User: A glutamate on a strand of my target, a bacterial GNAT family N-acetyltransferase, is ringed by histidine, arginine, tyrosine and methionine side chains from a 90-residue minibinder.

Target: MATSEFTVRLGDWGSLQQDAQFVRKAVFVEEQGIPAELEWDANDVNCLHAVAYSTTGEPVGTGRLLPDGHVGRMAVLASVRGNGVGAEILRKLMAQAKNRGDGIVMLNAQQSAEAFYQKEGFVRVGEIFEEAGIPHIAMQRNLL

Starting binder: SEEEDIEDERLLEEFLRKLAEGTLTKEEAKKLAEIIKELRELHYKVFLYRMLGSLVELTERDKRRYERVMEIFKKYPKYAPLISDSYPYL

This is the structural model for those sequences.
């Protein structure tokens, strides 16, 4: 993307499904090679969703928040990574979690991304562990 | 049963290999999806155990299954996102 400008829209699955699935398909199916049949998840209908849009209206990033405060399905198109899209999606989801009365947001982070989440106010929970040979740390953010 | 767990894990490894080779059939992908759905539930239980500690019980069968599944994904780390929501690409 020639500019780092984007807007983030929050909504339910009914309003954002098509655009969230566009981003997930581009990232998980096309880039990572995951079969399209494996991408769907029954939890989507119960989540708050976020989609980031470029200045031309293209969906470029997405994420979701489960009712229990777990952030997941974070994806950003390769062309716009490192430009703050993921951070703004995360901030919008956390702000809405706070507004709806959640006390905490939680996620697993790859250890290489821990500093990113620390800047967003997340703290470690427990010890480093490996998943698929990659060091991870569970993290949470208090939404006081 | 744990015997059924191990059979599904053998299928998981076979299907991940076929996925990596580009030879996974549509019917095999449907079977893989069912296994992945169950493993997502296991993974989330492990996640909650890490977050909440003694408030979540994780059986020894669950721990052994998680360990075996993670060893399989170690061979196919590209596909670990099928059961994990870690965020390396933001």
């Amino acid at each position: 993307m020639a500019t780092s400008e984007f807007t983030v829209r929050l909504g339910d699955w009914g309003s954002l499904q098509q655009d969230a699935q566009f981003v997930r398909k581009a990232v998980f199916v096309e880039e990572q090679g995951i079969p399209a049949e494996l991408e769907w998840d029954a939890n989507d209908v119960n989540c708050l969703h976020a989609v980031a849009y470029s200045t031309t209206g293209e969906p470029v990033g997405t994420g979701r928040l489960l009712p229990d405060g777990h952030v997941g399905r974070m994806a950003v198109l390769a062309s716009v990574r490192g430009n703050g899209v993921g951070a703004e999606i995360l901030r919008k989801l956390m702000a809405q979690a706070k507004n709806r009365g959640d006390g905490i947001v939680m996620l697993n982070a790859q250890q290489s991304a821990e500093a990113f989440y620390q800047k967003e106010g997340f703290v470690r929970v427990g010890e480093i562990f490996e998943e698929a040979g990659i060091p991870h740390i569970a993290m949470q953010r208090n939404l006081l | 049963s744990e015997e059924e767990d191990i059979e599904d894990e053998r299928l998981l490894e076979e299907f991940l290999r076929k996925l990596a080779e580009g030879t996974l059939t549509k019917e095999e992908a449907k079977k893989l999806a069912e296994i992945i759905k169950e493993l997502r539930e296991l993974h989330y239980k492990v996640f909650l155990y890490r977050m909440l500690g003694s408030l979540v019980e994780l059986t020894e069968r669950d721990k052994r299954r998680y360990e075996r599944v993670m060893e399989i994904f170690k061979k196919y780390p590209k596909y670990a996102p099928l059961i994990s929501d870690s965020y390396p690409y933001l």

How should I read the effects of mutating this binder?

Advisor: Every structure and binding change here is a computed prediction, not an experimental observation. Each design is made from the incumbent, the best binder so far, and compared with it.

User: What does P88->H/L90->V do?

Advisor: It is predicted to boost binding and becomes the incumbent. In the binder's terminal loop, proline rests against target Q110, whereas histidine reaches target M74, A109 and Y117, hydrogen bonding to Y117 and the N108 backbone. Valine keeps leucine's contacts with target M74, F116 and G82 and adds G86. The new hydrogen bonds plausibly help, though neither mutation is tested alone.

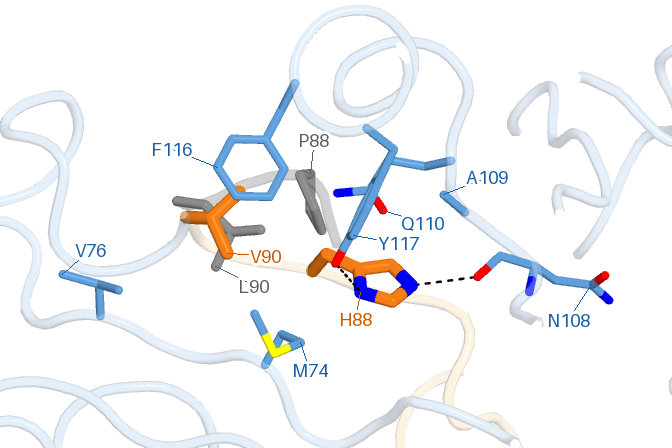
P88->H/L90->V near target M74, N108, F116 and Y117, with old side chains gray, new ones orange and target residues blue. The close-ups each come from a single predicted structure, whose polar contacts are dashed; a bond that most other predictions lack is treated as absent in the text.

User: And F73->Y/K74->Y?

Advisor: The calculation strongly disfavors it. In helix 3, position 73 still only grazes target A132, and position 74 still lies against target A132 and G133. Binder P81 and L82 lose target I34, but the local contacts do not explain so large a drop.

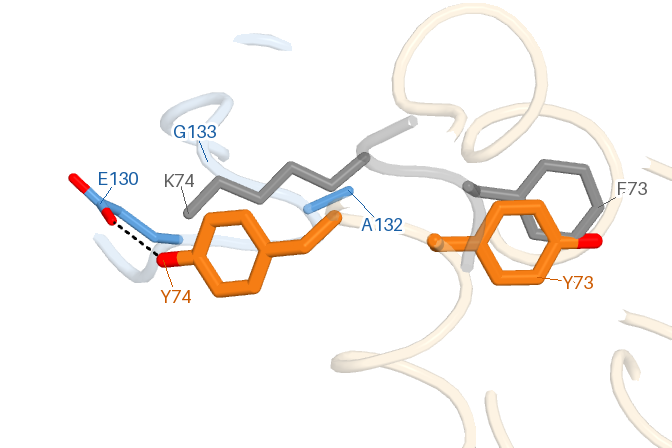
F73->Y/K74->Y beside target E130, A132 and G133.

User: What about M51->F/L82->F?

Advisor: Binding is predicted to diminish. F51 in helix 2 keeps methionine's contacts with target M106, V125 and A138 and adds M139 and Q140. F82 in helix 4 adds target P35 to I34 and L38. Touching more need not mean fitting better, and rigid rings may suit these surfaces poorly.

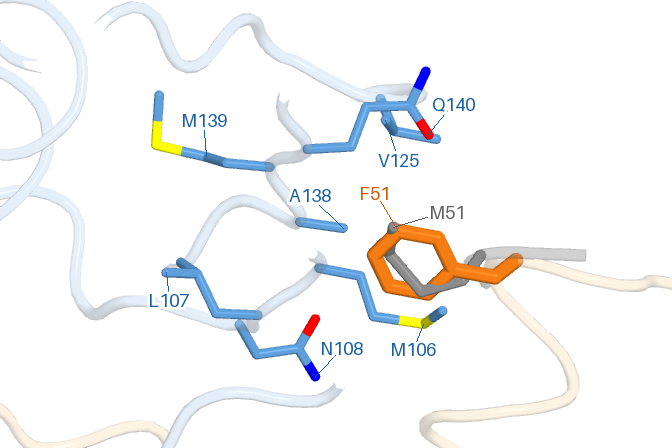
M51->F among target M106, V125, A138, M139 and Q140.

User: How does R50->E/K78->R fare?

Advisor: It is predicted to diminish binding sharply. Position 50 in helix 2 leaves target F129 for G126, E127 and I128, while R78 in helix 4 bonds to the backbone of target Q32, which lysine only grazes. The binder shifts, and its H43 loses target E131, the ringed glutamate. A negative charge may be unwelcome near that acid.

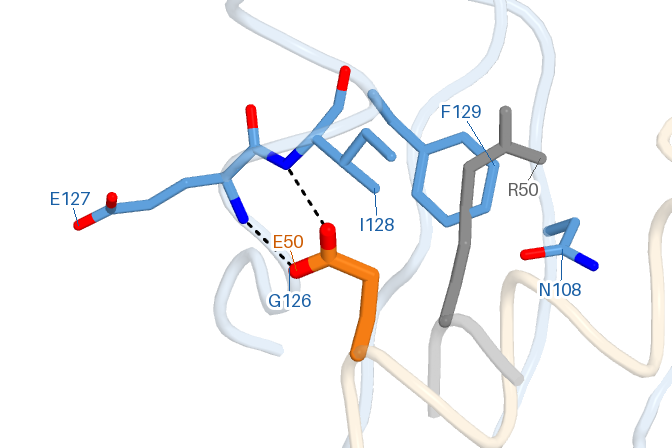
R50->E near target G126, E127, I128 and F129.

User: What happens with L48->Y/S86->E?

Advisor: The calculation disfavors this design. Y48 in helix 2 hydrogen bonds to target D68, which leucine hardly reaches, but binder Y44 loses its own bond to that residue. In the loop, E86 still touches target N108 but lacks serine's backbone bond to target Q110. The losses appear to outweigh the gains.

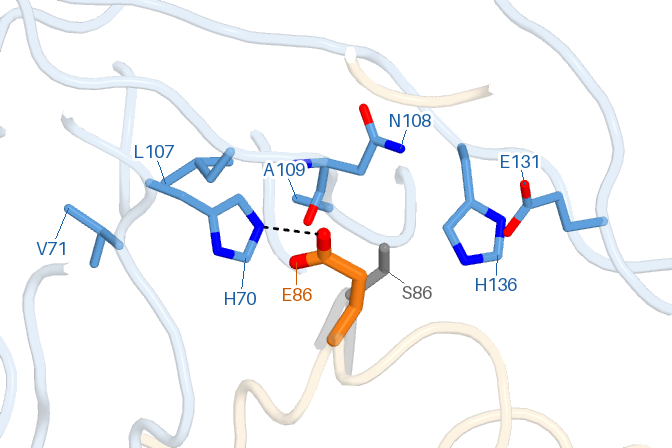
S86->E near target N108, A109 and H136.

User: And R50->E/M51->Y?

Advisor: A large loss of binding is predicted. E50 gives up target F129 and finds no stable partner. Y51 trades methionine's hydrophobic contacts with target M106, V125 and A138 for packing and a hydrogen bond at Q140. Both designs containing E50 fare very poorly, which implicates the charge reversal without isolating it.

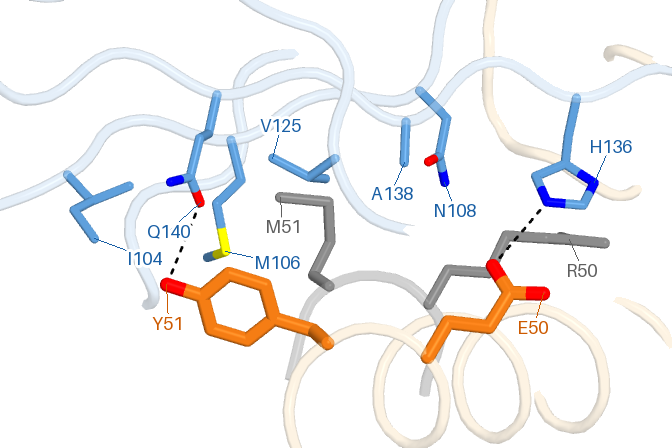
R50->E/M51->Y near target M106, V125, A138 and Q140.

User: What does F47->S/Y89->P do?

Advisor: It is predicted to diminish binding. F47 in helix 2 covers target H70, M106, L107 and N108, whereas serine offers just a hydrogen bond to N108. Loop residue Y89 lies against target V27, F28 and Q32 and pairs with the backbones of M74 and V76. Proline, which has no backbone NH to donate, touches only target A75.

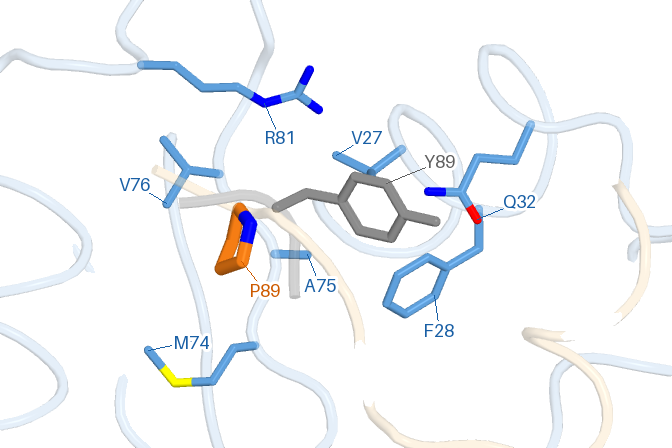
Y89->P among target V27, F28, Q32, M74, A75 and V76.

User: How about A33->R/Y89->W?

Advisor: This pair is disfavored by the calculation. In helix 2, alanine skims target L38, while arginine reaches target W40 and the E37 backbone. Tryptophan preserves tyrosine's packing and backbone pairing and adds target R81, but loses the hydrogen bond to target Q32. That bond may matter more than a larger ring.

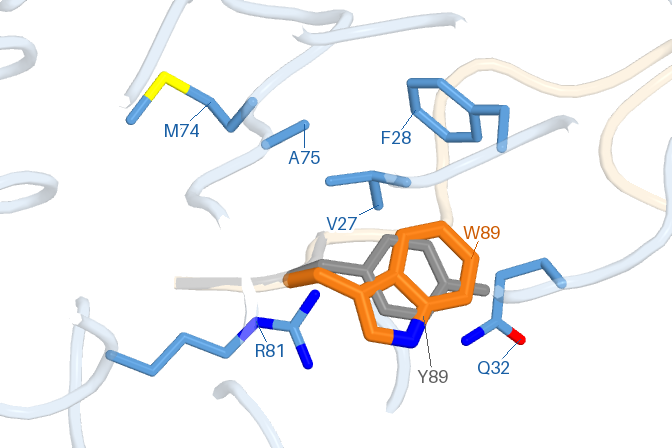
Y89->W beside target V27, F28, Q32 and R81.

User: And H43->Y/H88->M?

Advisor: Predicted binding diminishes. Y43 in helix 2 keeps histidine's hydrogen bond to target E131 and adds one to N108. M88 nestles against target A113, F116 and Y117 but forfeits the bonds to N108, Q110 and Y117, suggesting that this pocket rewards polar partners as well as filling.

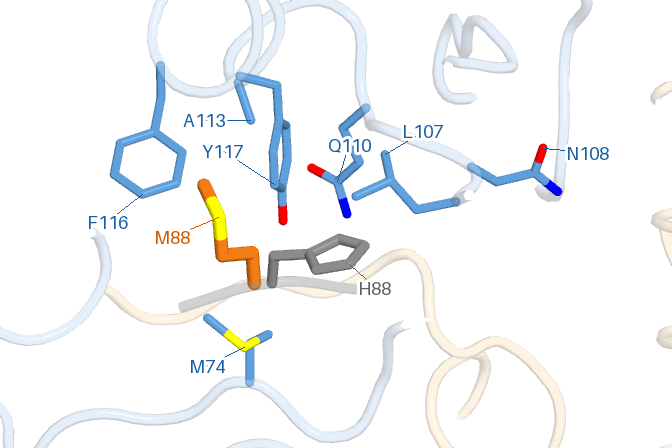
H88->M among target N108, Q110, A113, F116 and Y117.

User: What comes of A29->R/L52->F?

Advisor: The calculation favors it, making it the incumbent. Both positions lie in helix 2 and previously offer little or no contact. R29 now touches target P35 and forms a salt bridge with target E37, while F52 covers the hydrophobic target residues I104 and M106. Either addition could account for the gain.

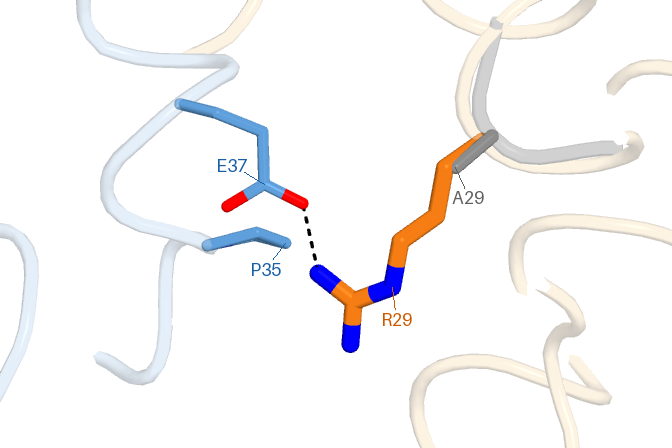
A29->R beside target P35 and E37.

User: What about K37->E/A80->F?

Advisor: It is predicted to boost binding, so both mutations carry forward. In helix 2, lysine has no lasting contact and glutamate only brushes target A42. In helix 4, F80 lies against target E131 and A132, where alanine scarcely reaches A132. Binder Y66 gains a hydrogen bond to target E131 as binder S84 and Y87 lose theirs. The ring's packing is a plausible cause, but the charge change may contribute.

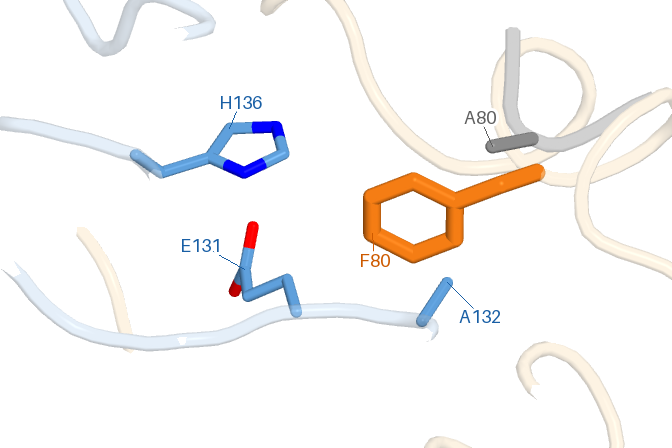
A80->F near target E131, A132 and H136.

User: How does F47->L/K74->L fare?

Advisor: The calculation disfavors it. L47 keeps target N108 and gains F129, but gives up H70, M106 and L107. L74 retains target A132 while losing G133 and the salt bridge that the incumbent's lysine makes with target E130. Both lost coverage and lost charge pairing could matter.

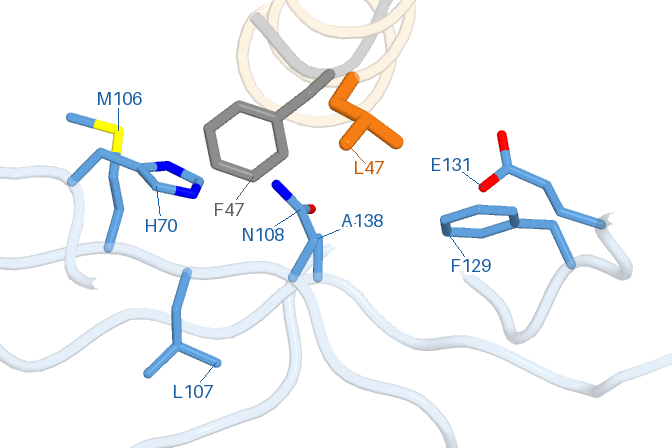
F47->L among target H70, M106, L107, N108 and F129.

User: And F52->L/D85->L?

Advisor: Binding is predicted to diminish greatly. Restoring L52 removes the contacts with target I104 and M106. Loop residue D85 forms salt bridges with target R64 and R73, which leucine merely grazes, and neighboring binder S86 loses its bonds to target Q110 and H136. A hydrophobic side chain seems ill suited to this charged spot.

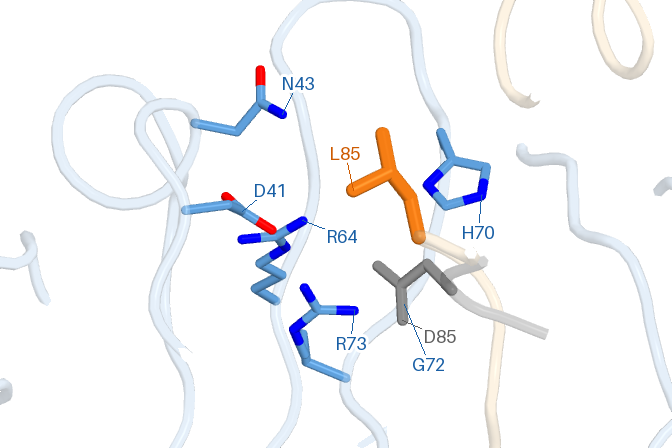
D85->L near target R64, H70, G72 and R73.

User: What does S86->D/H88->R do?

Advisor: It is strongly disfavored by the calculation. D86 hydrogen bonds to target N108 but loses serine's bonds to Q110 and H136. R88 only brushes target M74, abandoning histidine's whole hydrogen bond network. These larger, charged residues probably cannot adopt the same close fit.

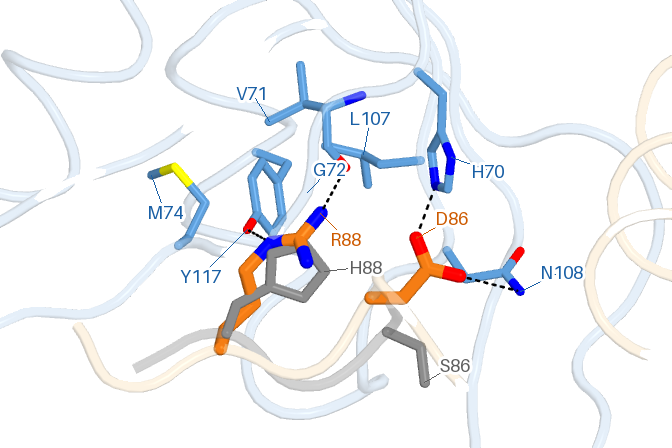
S86->D/H88->R near target M74, N108 and Y117.

User: What about F47->W/M51->F?

Advisor: The prediction is sharply diminished binding. W47 keeps most of phenylalanine's partners but loses target L107, while F51 leaves target Q140 and adds L107, A138 and M139. Binder F52 also loses target I104. Enlarging side chains a helical turn apart may crowd this face against the target's strands.

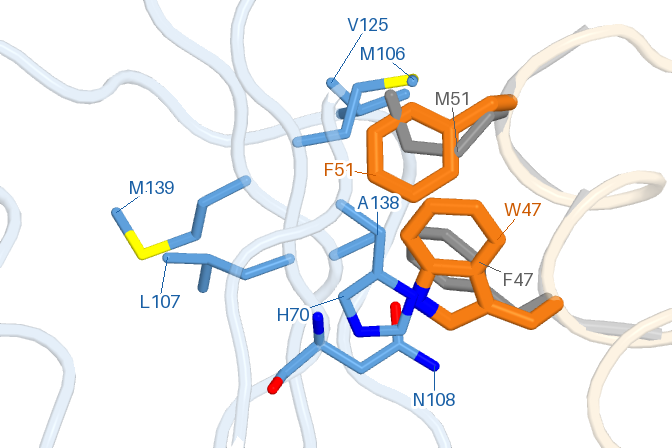
F47->W/M51->F against target H70, M106, L107, V125 and A138.

User: And K78->R/L82->M?

Advisor: The calculation disfavors the pair. Lysine rests on target G33, whereas arginine only skims target Q32 and I34. Methionine keeps leucine's partners, target I34 and L38. Farther along, binder S86 loses target A109 and binder H88 loses its bond to target Q110, so changes in helix 4 may unsettle the loop.

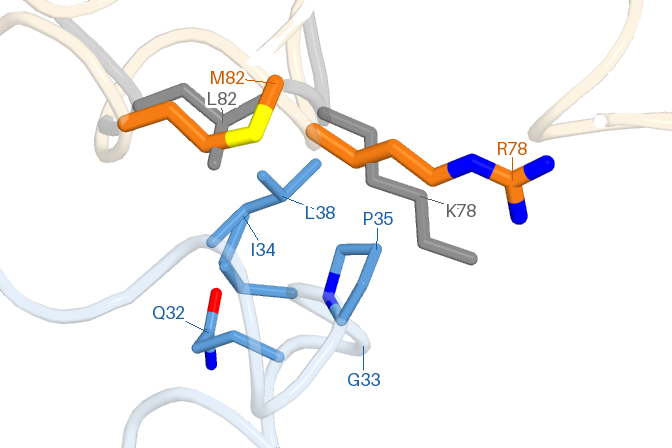
K78->R/L82->M beside target Q32, G33, I34 and L38.

User: What happens with D85->N/S86->K?

Advisor: It is predicted to diminish binding substantially. Asparagine hydrogen bonds to target R64 and H70 but cannot reproduce aspartate's salt bridges. K86 touches target Q110 without serine's bonds to Q110 and H136. Since asparagine is close to aspartate in size, the charge may matter, although lysine could also cause the loss.

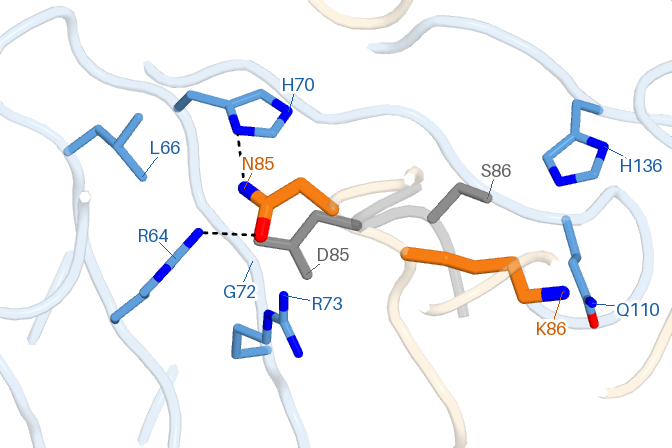
D85->N/S86->K near target R64, H70, R73, Q110 and H136.

User: Which design is best overall?

Advisor: The incumbent carries A29->R/K37->E/L52->F/A80->F/P88->H/L90->V and is predicted to boost binding greatly over the start, with a confidently modelled interface.

Its sequence: SEEEDIEDERLLEEFLRKLAEGTLTKEERKKLAEIIEELRELHYKVFLYRMFGSLVELTERDKRRYERVMEIFKKYPKYFPLISDSYHYV

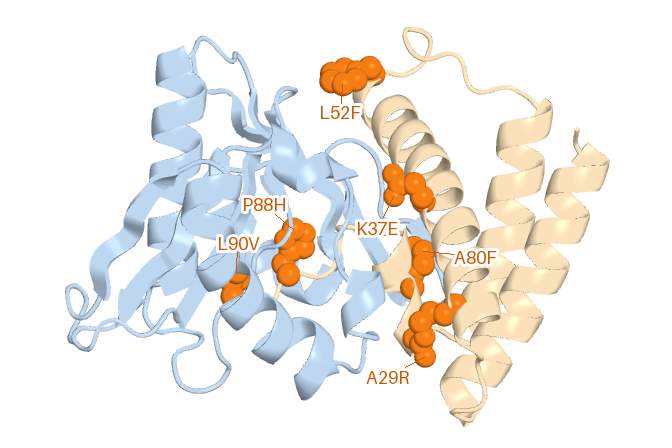
The whole final complex, with the target pale blue, the binder pale orange and side chains that differ from the start as orange spheres.

User: What does this target want from a binder?

Advisor: Because the mutations come in pairs, individual preferences are inferences. The predictions favor a closely fitted terminal loop on the binder: acidic D85 against target R64 and R73, small S86 by target Q110 and H136, and H88 bonding to target N108 and Y117. Binder Y89 supplies a ring, backbone pairing and a bond to target Q32, and V90 offers a compact hydrophobic group to target M74 and F116.

Along the binder's helices, they favor aromatic F47 and F52 with flexible M51 around target M106, and aliphatic L82 against target I34 and L38. Binder H43 and Y66 hydrogen bond to target E131, with the ring of binder F80 alongside. Positive binder residues R29, R50 and K74 pair with target E37, E131 and E130, respectively.

The predictions disfavor designs that make binder position 50 acidic, neutralize 85, put charged residues at 86 or rings at 51, or replace F47, H88 or Y89 with the alternatives tried. The favored designs mostly add contacts at underused positions while leaving the established anchors in place.